# Shaping a nanobody against a Pseudomonas antidote protein

The target is an addiction module antidote protein from Pseudomonas. Its site is mostly helical, a hydrophobic patch bordered by acidic side chains.

Target sequence: MTTLTRSHDESVLAMLRDDEAFAIEYLSVALEEIDEIGGEDAFLVAIRRLIEARGGMVNLSQNTGLARGSLYRSIAVGGDPKLSTILKVLQALGIGMSKVVSHRVEENCA

Starting nanobody: QVQLVESGGGLVQPGGSLRLSCAASGFNFSRGIWTWVRQAPGKGPEWIATILGSGSAYYDDSTKGRFTISRDNAKNTLYLQMTSLKPEDTALYYCAKMIPGDSGDSDDFYGYRGPGTQVTVSS

Nothing here is measured: every structure and outcome is a computed prediction. Residues are numbered sequentially along each chain, not by an antibody scheme, and all swaps are in the binder.

## The CDR loops and the helical face

Is the starting binder improved by K97N+G101Y+F109N? It appears not; predicted binding worsens. In CDR3, Lys97 forms a salt bridge with target Glu33, the Gly101 backbone hydrogen-bonds to target Tyr26, and Phe109 rests against target His8. The variant cannot be placed reliably, so blaming the loss of these contacts is only an inference.

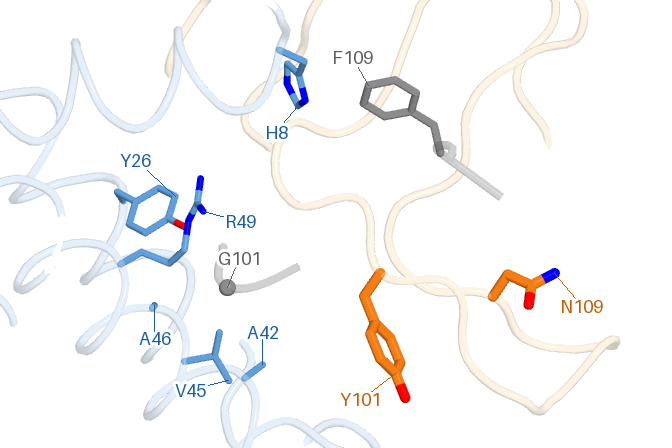
G101Y+F109N laid onto the earlier pose near target His8 and Tyr26, with old side chains gray, new ones orange and target residues blue. Here and below, any dashes link polar atoms that lie close in one sampled model; the text follows the consensus of the predictions, so the two can differ.

True or false: L52R+M98Q+S103A+G104K binds about as well as the start? True, as modelled. Binder Arg52 keeps leucine's contacts with target Phe22 and Glu25 and adds a salt bridge to the latter, while Ala103 reaches target Asp41 and Val45. But binder Gln98 loses methionine's aromatic packing and Pro100 leaves the helix. Gains and losses may cancel, and the starting design stays.

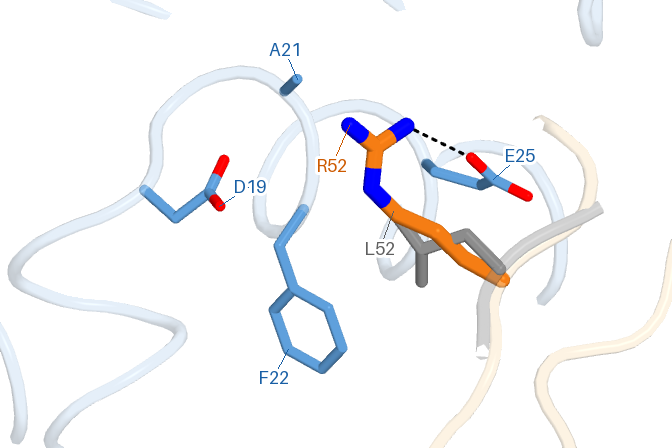
L52R beside target Ala21, Phe22 and Glu25.

Is predicted binding lower or higher after G32K+M98E+D107E? Higher. Where glycine has no steady partner, Lys32 in CDR1 forms salt bridges with target Glu33 and Glu36. Binder Glu98 trades packing against target Phe22 and Tyr26 for a hydrogen bond to His8, and binder Glu107 finds no partner. The new polar pairings plausibly explain the gain, and all three swaps enter the best design so far.

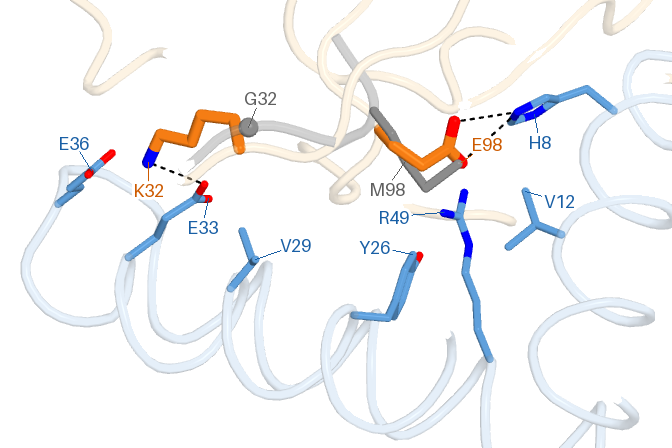
M98E and G32K with target His8, Glu33 and Glu36.

Might T35L+L52Y make this a weaker binder? Yes, weaker in the prediction. Binder Leu35 loses threonine's faint touch on target His8, and Tyr52 meets the same target residues as leucine, Phe22 and Glu25. The pose shifts, perhaps to fit the ring, separating binder Ile33 from target Tyr26 and binder Trp47 from target Met15.

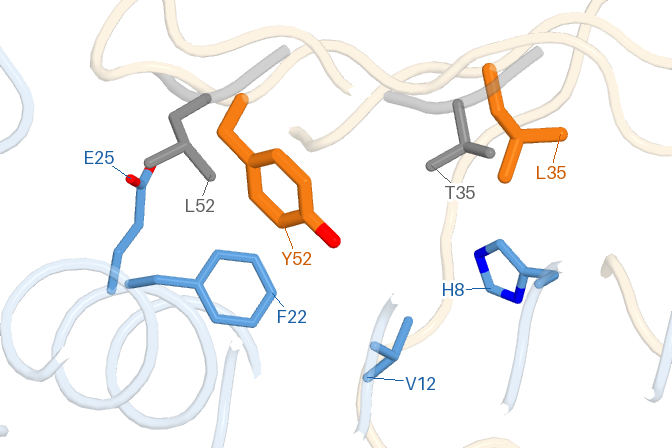
L52Y and T35L near target His8, Phe22 and Glu25.

## The charged rim

Is G53E+S103E+Y110R deleterious? No, it is predicted to be neutral, and is not kept. In CDR2, Glu53 retains the backbone hydrogen bond to target Glu25 and gains a salt bridge with Arg104, but sits near the target's like-charged Glu32. Attraction may be offset by repulsion. Binder Arg110 gives up tyrosine's contact with target His8, and binder Glu103 stays unengaged.

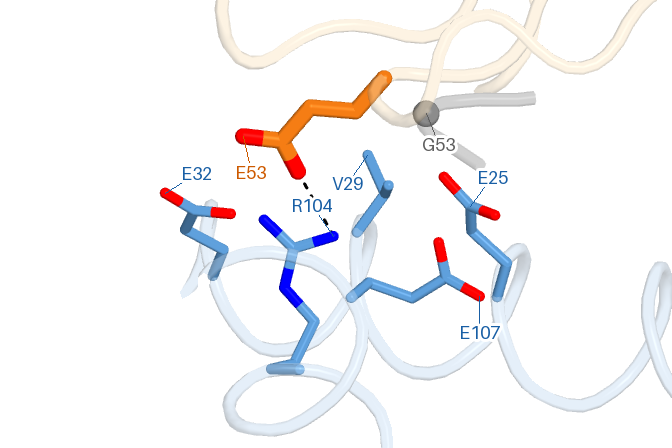
G53E among target Glu25, Glu32 and Arg104.

Does R31Q+F109D improve the binder? It appears not; computed binding falls. Arg31 in CDR1 makes a salt bridge with target Glu32 and a hydrogen bond to Asn108, whereas neutral glutamine only grazes the surface. Binder Asp109 loses phenylalanine's packing against target Asp9 and its backbone bond to Arg49. Either loss could be responsible.

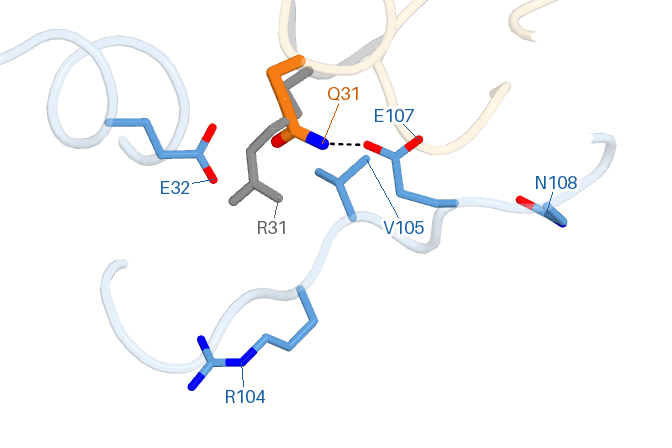
R31Q near target Glu32, Arg104 and Asn108.

## The hydrophobic patch

Suppose I say that I33F+E107D+F109W binds about as well as the best design so far: true or false? False; it is predicted to bind worse. Binder Phe33 keeps isoleucine's contacts with target Tyr26 and Val29 but loses Glu25. Binder Trp109 lies against target Thr5 instead of Asp9 and Arg49, while binder position 107 remains unengaged. The larger rings may fit poorly in the earlier pose.

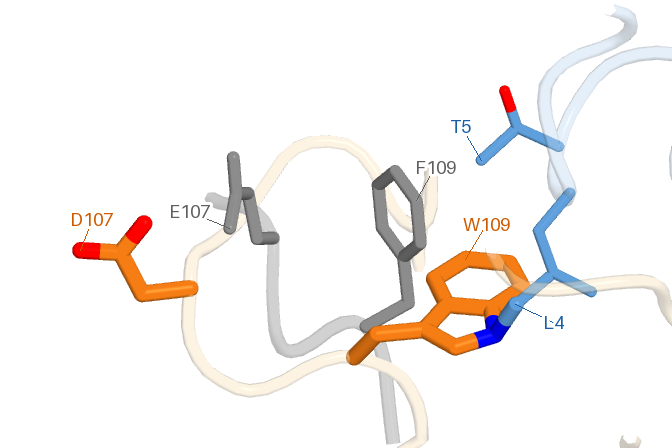
F109W and E107D with target Leu4 and Thr5, the old binder laid onto the new pose.

After I33Y+Y58N+I99E, is binding expected to be lower or higher? Much lower. Binder Ile33 and Ile99 both cover target Tyr26 and Val29, and Tyr58 in CDR2 covers target Met15, Asp19 and Phe22. No reliable pose emerges for the variant. A likely reading is that more polar side chains, one of them charged, cannot replace so much nonpolar packing.

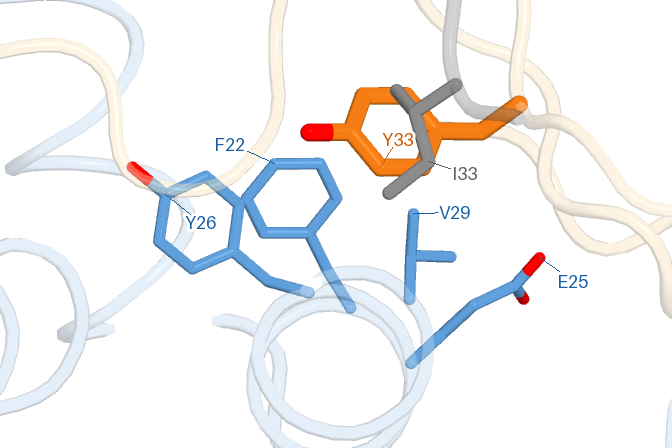
I33Y with target Phe22, Glu25, Tyr26 and Val29.

Could you tell me whether T35S+P100D+S103V+S106N weakens the binder? It is predicted to be no weaker, just equivalent, and is set aside. Binder Pro100, which in this pose leans on target Val45 and Arg49, becomes an aspartate that merely brushes target Ala42. The other positions have little or no contact to lose. The contacts do not explain why proline is dispensable here.

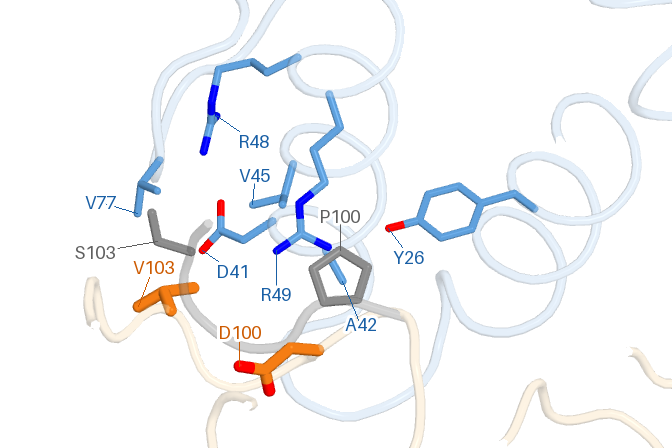
P100D and S103V with target Ala42, Val45 and Arg49.

Does L52W+Y58A+P100I harm binding? Yes, in the prediction. The binder takes a different pose, with Trp52 extending to target Val12 and Met15, and Ile100 lying on target Tyr26, Val29 and Ala30. Binder Ala58, however, cannot reproduce tyrosine's broad packing or its hydrogen bond to target Asp19. That loss may outweigh the new contacts.

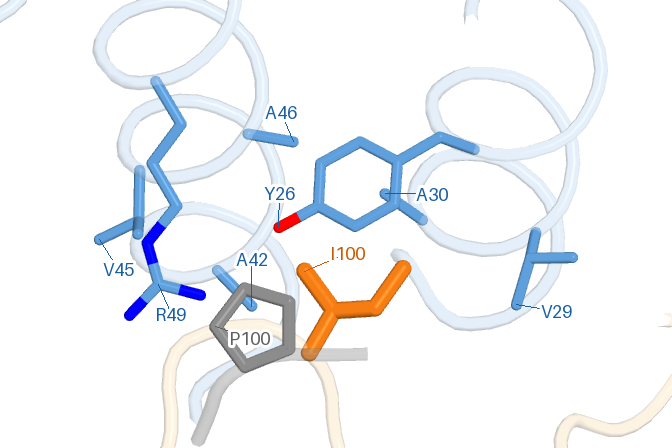
P100I with target Tyr26, Val29, Ala30 and Val45.

## CDR2 and the edge of the patch

Is the binder improved by G53S+S56K+I99V+G104M? It appears so; predicted binding rises, and these swaps are carried forward. Binder Ser53 adds a side-chain hydrogen bond to target Glu25, and Lys56 reaches target Asp19 with a salt bridge that serine cannot make. Binder Val99 keeps isoleucine's contacts, and Met104 has no steady partner. The CDR2 pairings are the likeliest cause, even though binder Lys32 loses its bridge to target Glu36.

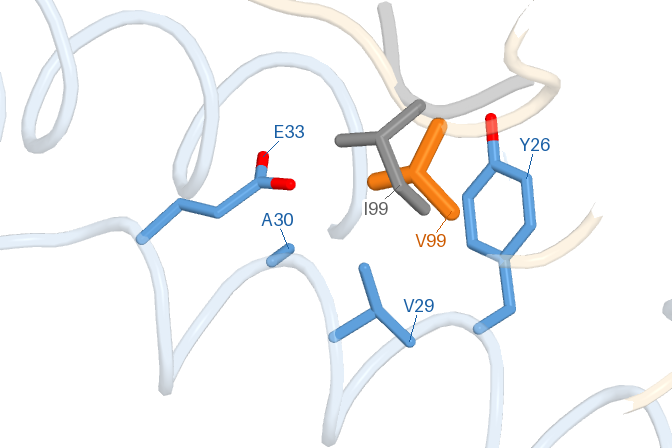
I99V against target Tyr26, Val29 and Ala30.

True or false: Y58F+D102N+Y110K leaves binding about where it is? True, by prediction, so the best design so far stands. Binder Phe58 loses the hydrogen bond to target Asp19 but still packs against Met15, Asp19 and Phe22, suggesting that the ring matters more than the hydroxyl. Binder positions 102 and 110 make little or no contact before or after.

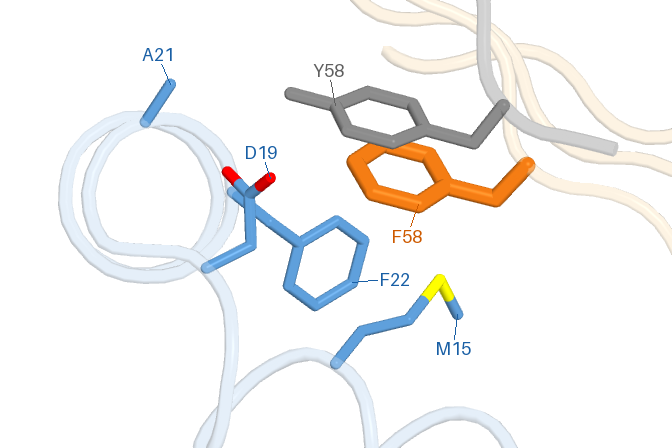
Y58F beside target Met15, Asp19 and Phe22.

## Along the three loops

Does W34M+Y110N send predicted binding lower or higher? Higher, and both swaps are kept. Neither binder position touches the target steadily, before or after, so direct contacts do not explain it. The pose shifts: binder Arg31 gains packing and a backbone hydrogen bond with target Arg104, and Ile33 reaches target Phe22, while binder Val99 leaves target Tyr26 and Val29. An indirect effect on loop shape is possible.

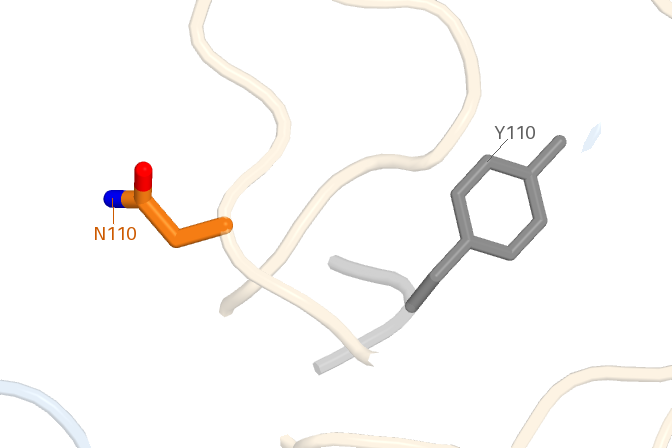
Y110N, with the old binder laid onto the new pose and no target residue close enough to draw.

I wonder, does I33L+L52N make a weaker binder? Yes, as modelled. Binder Leu33 loses isoleucine's contact with target Val29. Binder Asn52 hydrogen-bonds to target Glu25 but gives up leucine's packing against Ala21 and Phe22. The polar bond seems a poor exchange for that hydrophobic cover.

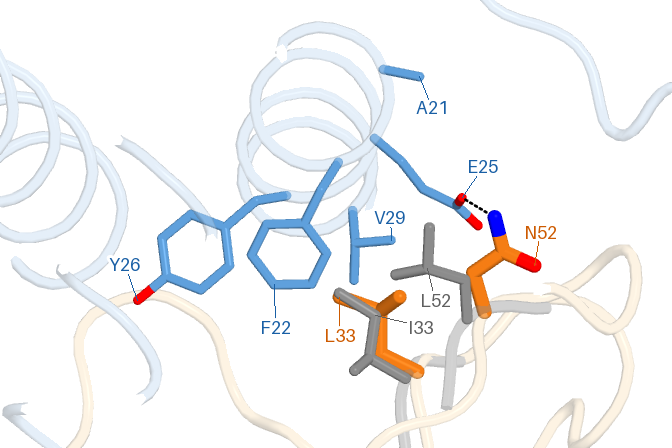
I33L+L52N with target Ala21, Phe22, Glu25 and Val29.

Is T50W+E98A deleterious? Yes, it is predicted to be. Binder Trp50 meets target His8, Val12 and Phe22 where threonine meets Met15, and Ala98 loses glutamate's hydrogen bond and packing with target His8. Binder Ile33 also comes away from target Phe22 and Tyr26. Crowding, the missing bond or both could be at work.

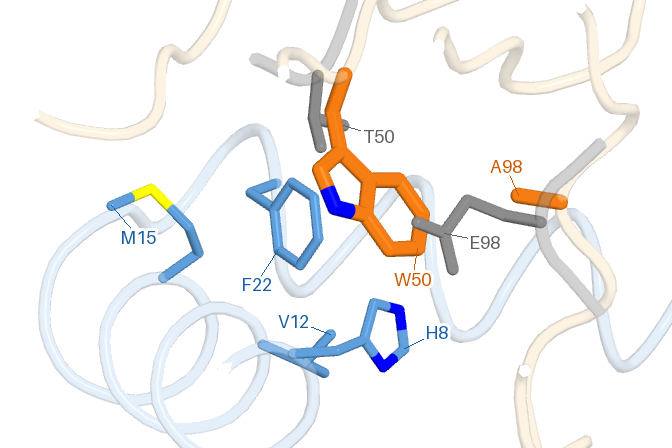
T50W+E98A near target His8, Val12, Met15 and Phe22.

Is the binder any better with P100L+G101T? It appears not; predicted binding worsens greatly. In CDR3, Leu100 keeps proline's contacts with target Tyr26 and Val29 but loses Ala30. Binder Thr101 loses glycine's backbone hydrogen bond to target Tyr26 and only skims Val45. Both trials that replace this glycine fare worse, so the loop may need its backbone freedom, though neither isolates it.

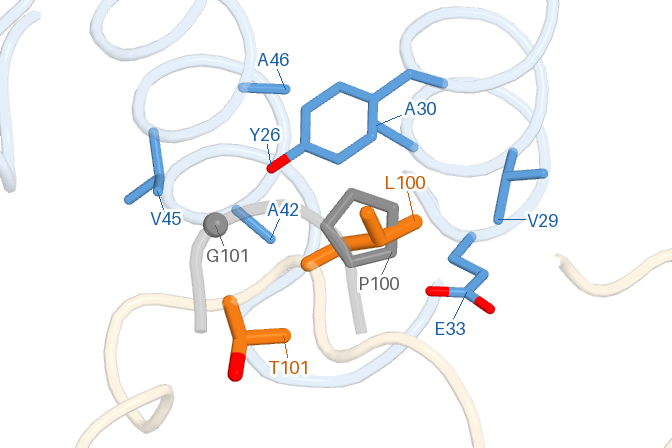
P100L+G101T with target Tyr26, Val29, Ala30 and Val45.

## The whole interface

The best design overall carries G32K+M98E+D107E, G53S+S56K+I99V+G104M and W34M+Y110N. It is predicted to bind far better than the start, with a confidently modelled interface.

Final sequence: QVQLVESGGGLVQPGGSLRLSCAASGFNFSRKIMTWVRQAPGKGPEWIATILSSGKAYYDDSTKGRFTISRDNAKNTLYLQMTSLKPEDTALYYCAKEVPGDSMDSEDFNGYRGPGTQVTVSS

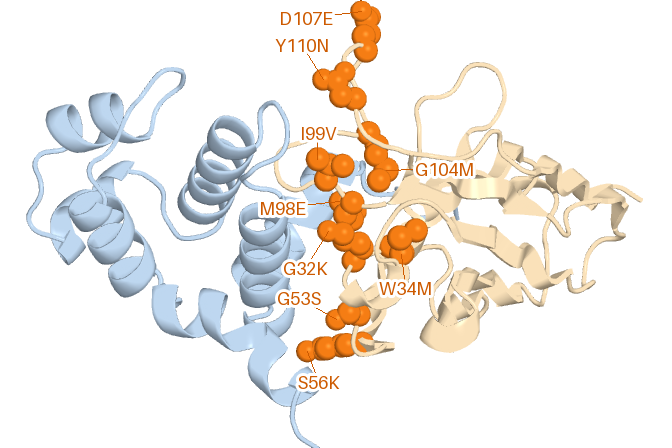
The final complex, with the target pale blue, the binder pale orange and side chains that differ from the start as orange spheres.

What, then, does this target want? The predictions favor a compact hydrophobic center: binder Ile33, Leu52 and Pro100 along the target helix from Ala21 to Ala30, and an aromatic ring at binder position 58 over target Met15 and Phe22. Around it they favor positive charges, with binder Arg31 facing target Glu32, binder Lys32 and Lys97 facing target Glu33, and binder Lys56 facing target Asp19. Hydrogen bonds complete the fit, from binder Ser53, Glu98 and the Gly101 backbone to target Glu25, His8 and Tyr26, respectively.

Because the swaps come in groups, advice on any single position is an inference. With that caution, the predictions argue against aromatic rings at binder positions 33, 50 and 52, a small side chain at 58, and replacing Arg31, Gly101 or Phe109.